Student: The target is cysteine dioxygenase type I from Alphaproteobacteria: MPKEGIPSFQSTINIASLVQEACTAVACAAPDCHKDEIAHLMEHVLPRIQLEDFADTPVNTRGYRRKVLYAHPSGFFSVLQLEWQPGAETPVHGHNAWGCVGVISGEIGCETYDRCDASEGGVRSNGKITAGAGAVATVNPNPEGIHRLFNPTDKVATTLHIYGMDLSANPCAVNVTYGSSAHRN

The starting minibinder is: GPKFDSPEEEERFDKYIDIYAVMKLMAQQNPGLRGAVDRFARRLNRTDDPREADRIFEEFLEEVRRVEQ

Tutor: All structures and binding effects here are predictions, and none has been tested experimentally.

Student: What does E11D+L25F do to the binder?

Tutor: The modelled interaction gets stronger, so both substitutions stay. In the first helix, F25 keeps the leucine's contacts with target V68, L69 and Y70 and reaches A71, plausibly because its ring covers more of that strand. D11 only grazes target S181, where E11 had no stable contact, and binder K3 leaves target T61.

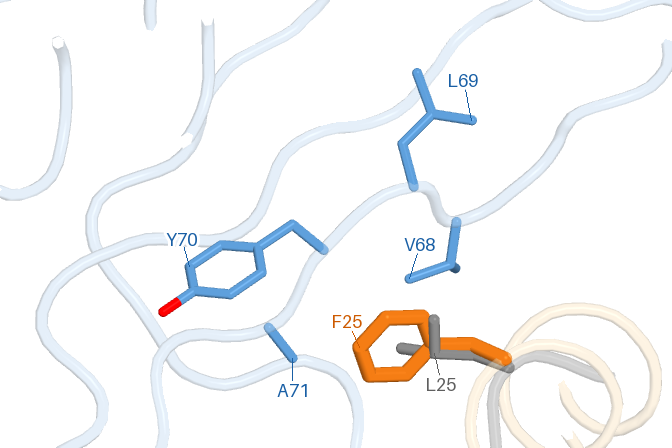
L25F beside target V68, L69, Y70 and A71, with the old side chain gray, the new one orange and target residues blue. Each close-up shows one of several predicted models, with close polar atoms joined by dashes; a bond that most other predictions lack is treated as absent in the text.

Student: What about G1Q+D14Y?

Tutor: The modelled interaction becomes much weaker, with no reliable binding arrangement. G1 hardly meets the target, but D14 lies against its N60–T61 loop and hydrogen-bonds to T61, including the backbone. A bulky tyrosine probably cannot reproduce that geometry.

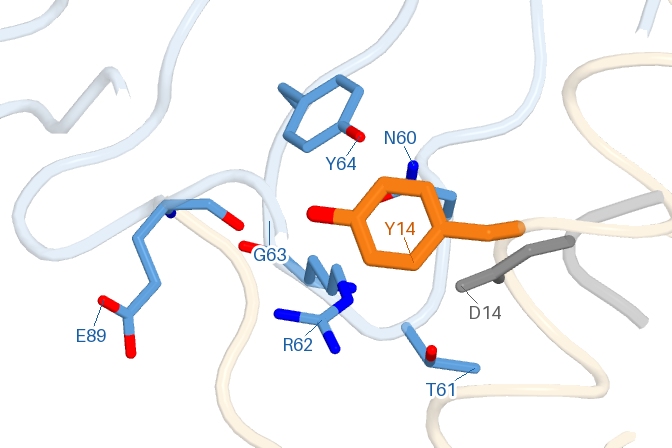
D14Y overlaid on the earlier pose, near target N60, T61 and R62.

Student: And D14Q+L44F?

Tutor: Again it is far weaker, and the binder's placement is uncertain. Glutamine can hydrogen-bond, but is longer than D14 and uncharged. In the second helix, phenylalanine may crowd target P58, where L44 rests. Either could be responsible.

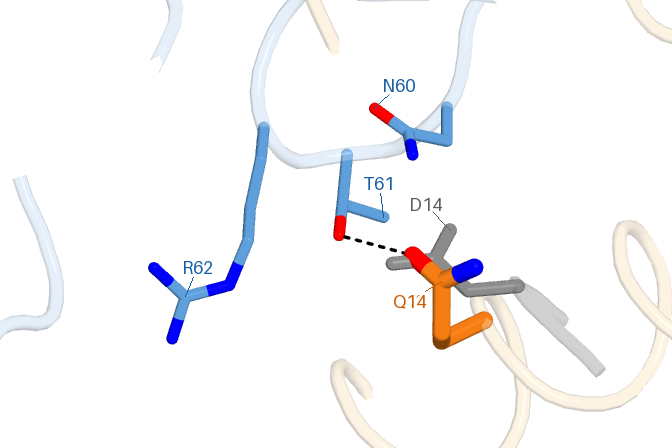
D14Q near target N60, T61 and R62.

Student: How does P2K+K24D fare?

Tutor: It strengthens the modelled interaction and becomes the best design so far. K24 has no lasting partner, whereas D24 forms a salt bridge with target K67. Turning like charges into opposite ones is the likely benefit, since position 2 only skims the target before and after. Binder K15 loses contact with target C172.

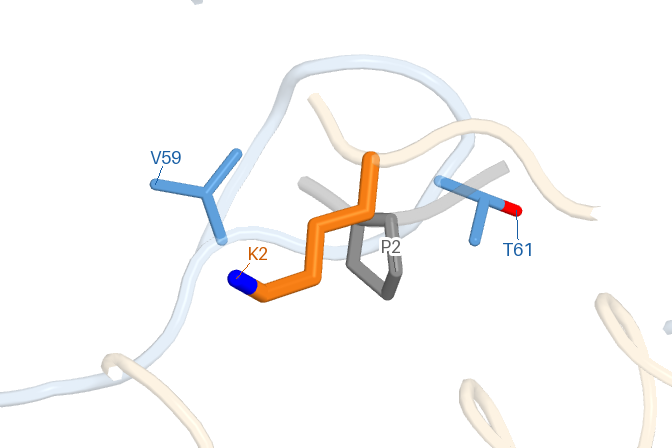
P2K near target V59 and T61.

Student: What happens with D11F+Y20E?

Tutor: The modelled interaction weakens sharply, leaving no trustworthy pose. D11 is peripheral, but Y20 lies against target T57 and P58. Aromatic rings pair well with proline, and glutamate probably makes a poor replacement.

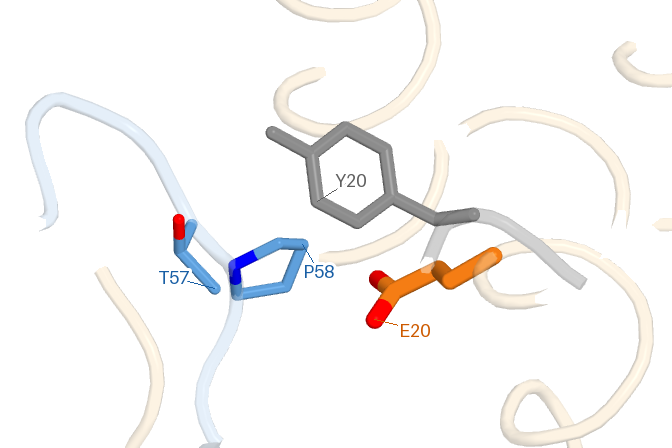
Y20E overlaid on the earlier pose, beside target T57 and P58.

Student: And K2V+L44V?

Tutor: Much weaker, with no dependable placement. K2 only brushes target N60 and T61, so I suspect position 44. Valine is shorter and less comfortable in a helix, and may lose leucine's fit against target P58.

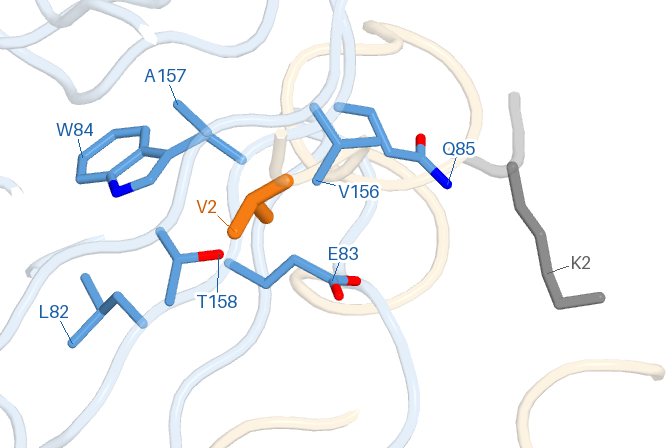
K2V overlaid on the earlier pose, with target L82, E83, W84 and Q85.

Student: What does V22D+F25I change?

Tutor: The modelled interaction gets far weaker. V22 sits against target A169 and P171, while charged D22 only grazes that loop. I25 keeps target V68 and S168 but loses L69, Y70 and A71. Binder A21 settles against target P171, but D24's salt bridge disappears.

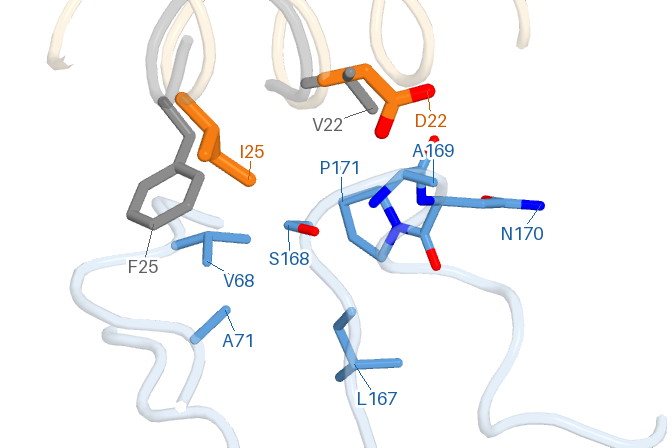
F25I and V22D near target V68, A71 and the L167–P171 loop.

Student: How about F13Y+A21N+F25L+Q28K?

Tutor: This gives a stronger modelled interaction, and all four carry forward. Where A21 makes only glancing contact, N21 lies against target R66 and hydrogen-bonds to its backbone. K28 turns a marginal contact into a salt bridge with target E52. Binder D18 and V22 also gain target P171 and N170, respectively. These gains may outweigh the restored L25 giving up target Y70 and A71. Position 13 remains peripheral, and no substitution can be credited alone.

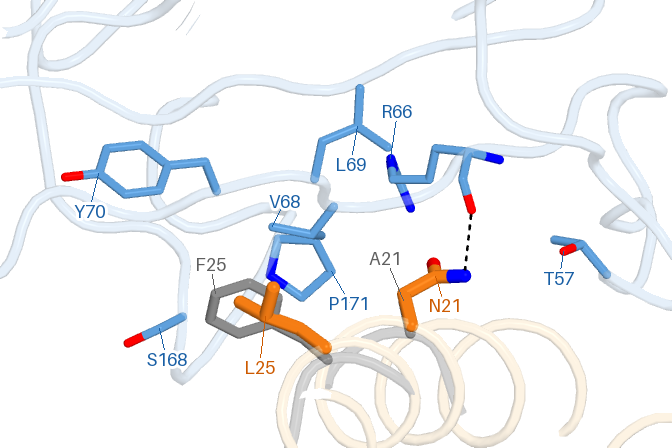
F25L and A21N near target R66, V68, L69 and S168.

Student: What follows from E10M+N45D?

Tutor: A far weaker modelled interaction, without a credible pose. N45 touches target P58 and hydrogen-bonds to the backbone of D56. Aspartate lacks its hydrogen-bond donor and brings negative charge toward an acidic residue. Methionine may also disturb E10's contact with target T61.

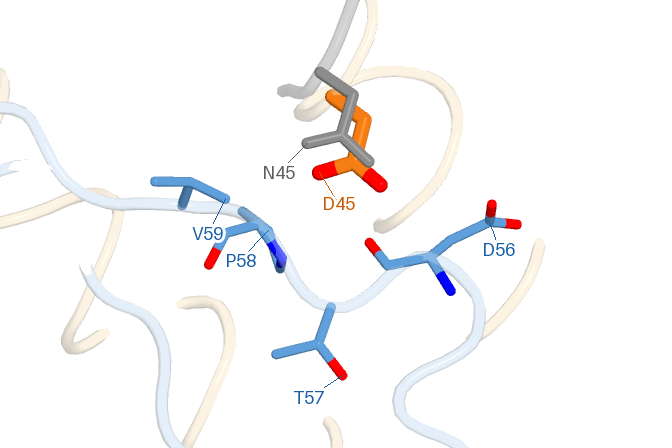
N45D overlaid on the earlier pose, near target D56, T57 and P58.

Student: And E10D+V22N?

Tutor: The modelled interaction weakens. D10 still touches target T61. N22 hydrogen-bonds to the backbone of target A169, but gives up valine's contacts with S168, N170 and P171. Binder N21 loses its hydrogen bond, and D18 and L25 lose some packing. The new bond apparently cannot replace the broader fit.

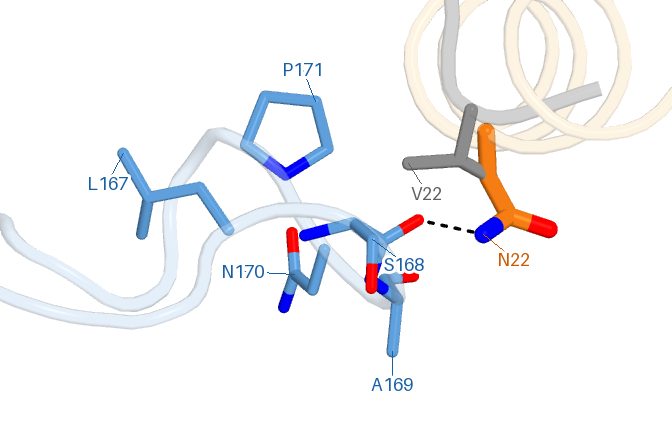
V22N beside the target's L167–P171 loop.

Student: What about F4S+D14H?

Tutor: The modelled interaction is much weaker, and the pose unreliable. Both original residues meet target T61. Serine removes the ring in the binder's opening loop, while histidine probably cannot copy D14's hydrogen bonds.

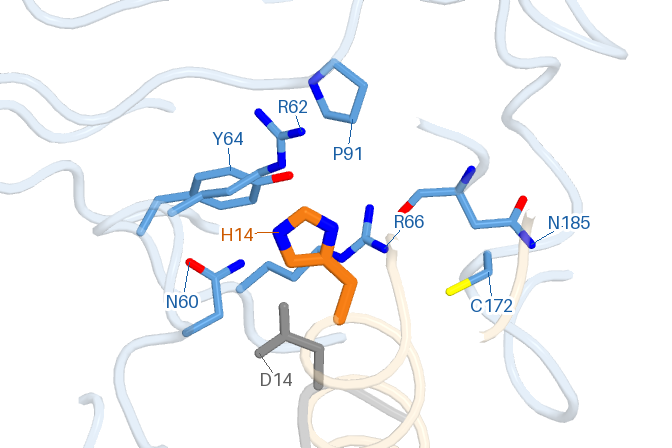
D14H near target N60, R62, Y64 and R66.

Student: And K2M+V22A?

Tutor: It too is far weaker, with no convincing placement. K2 has little contact to lose, so the likelier cause is alanine leaving space where V22 fits the target's S168–P171 stretch.

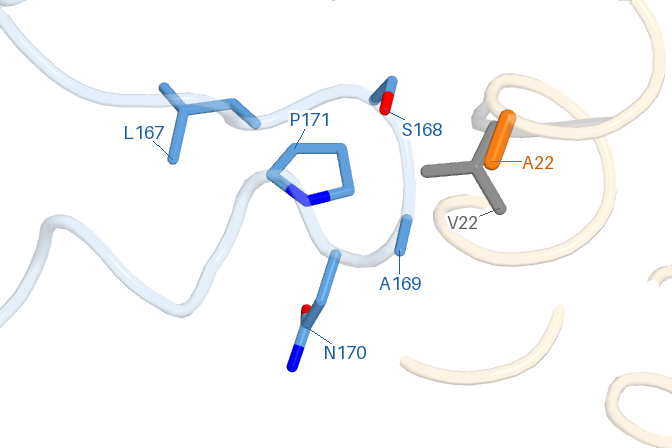
V22A beside the target's L167–P171 loop.

Student: How does F4R+K28L turn out?

Tutor: The modelled interaction gets much weaker. R4 still touches target T61, but L28 cannot form lysine's salt bridge with target E52 and finds no stable partner. Binder N21's hydrogen bond goes too, along with some packing by D18 and V22, suggesting that these contacts support one another.

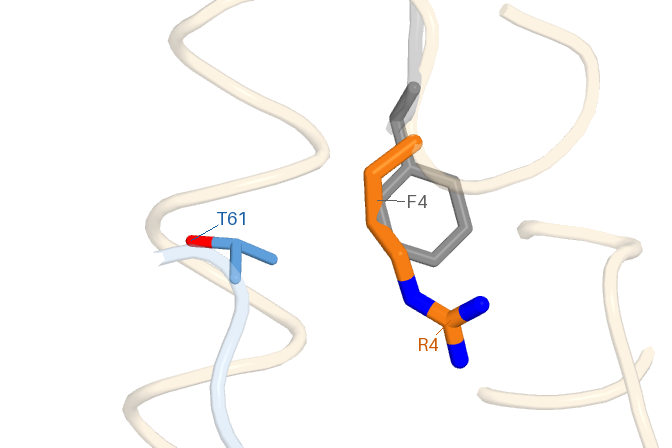
F4R beside target T61.

Student: What does Y20K+L44Q do?

Tutor: It greatly weakens the modelled interaction and leaves the pose uncertain. Y20 and L44 meet target P58 from different helices. Flexible, polar replacements probably dismantle the nonpolar pocket around it.

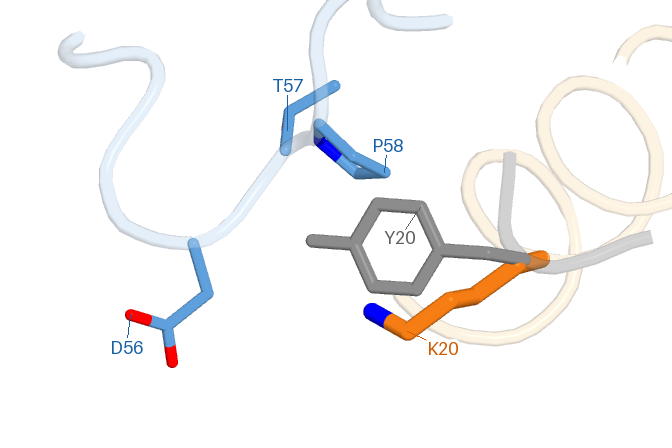
Y20K near target D56, T57 and P58.

Student: And K15R+V22I+K28V+R42Y?

Tutor: Far weaker, with no reliable arrangement. K15 has no stable partner, but valine cannot keep K28's bridge to target E52, and tyrosine removes R42's positive charge beside target D56. Isoleucine may also overfill V22's space. These effects cannot be separated.

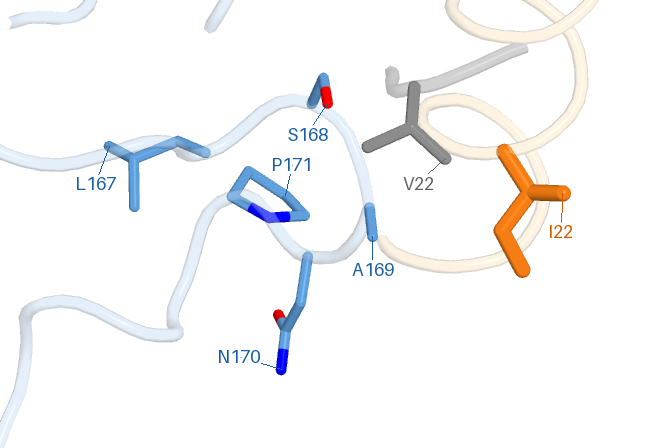
V22I overlaid on the earlier pose, beside the target's L167–P171 loop.

Student: What about D18T+V22T?

Tutor: The modelled interaction becomes much weaker, and no pose is dependable. Threonine cannot replace D18's salt bridge with target R66. At 22 it resembles valine in shape, but its hydroxyl may suit the target's S168–P171 stretch less than a methyl does.

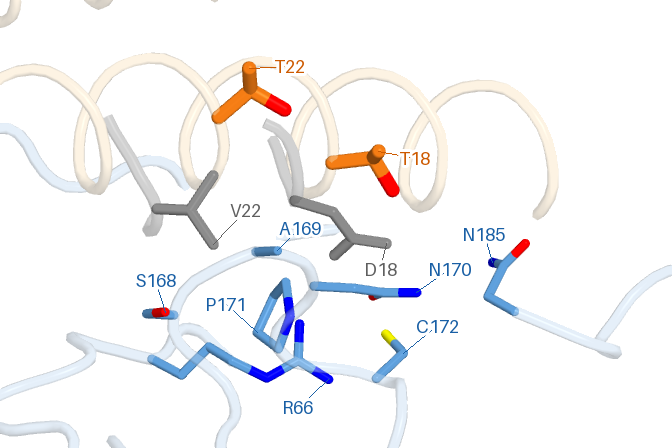
V22T and D18T overlaid on the earlier pose, near target R66 and S168–C172.

Student: And E10K+K15T+R42K+N45K?

Tutor: The modelled interaction gets weaker. K45 forms a salt bridge with target D56, but loses asparagine's backbone hydrogen bond and contact with P58. K10 and K42 keep their predecessors' partners, and position 15 stays unengaged. Binder Y13 gains contact with target T61 and Y20 a hydrogen bond to T57, yet N21 loses its hydrogen bond, and V22 and L25 some packing. The losses seem to dominate.

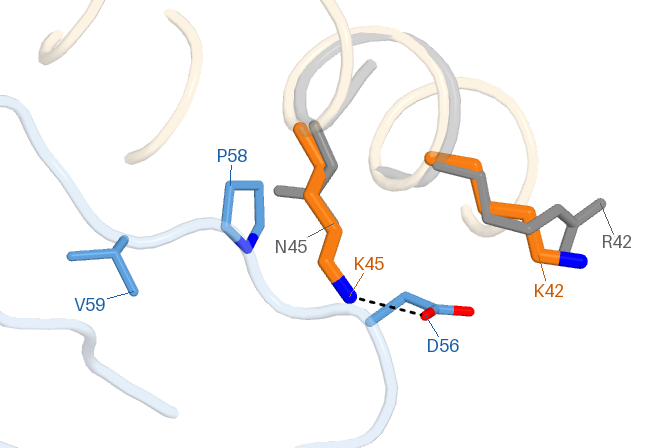
N45K and R42K near target D56, P58 and V59.

Student: Which design is best overall?

Tutor: The one carrying P2K+E11D+F13Y+A21N+K24D+Q28K, with leucine back at 25. Its modelled interaction is much stronger than the starting design's, and its interface is confidently predicted.

Its sequence is: GKKFDSPEEEDRYDKYIDIYNVMDLMAKQNPGLRGAVDRFARRLNRTDDPREADRIFEEFLEEVRRVEQ

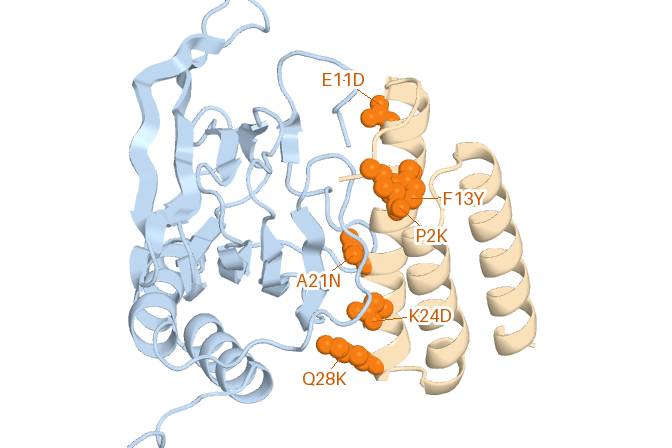
The final complex, with the target pale blue, the binder pale orange and side chains that differ from the start as orange spheres.

Student: So what does this target want from a binder?

Tutor: The predictions favor nonpolar side chains around target P58, supplied by binder I17, Y20, A41 and L44. They favor valine at 22 against the target's S168–P171 loop, and leucine or phenylalanine at 25 against V68 and L69.

Short polar side chains suit the target's exposed backbone: binder D14 at T61, N21 at R66 and N45 at D56. Opposite charges complete the interface, pairing binder D18, D24 and K28 with target R66, K67 and E52.

Every design that replaces D14, Y20, V22, L44 or N45, or removes the charge at 18 or 28, is predicted to bind more weakly, though substitutions always come in groups. The predictions argue for keeping those residues, and against trading a snug fit for a new hydrogen bond or salt bridge.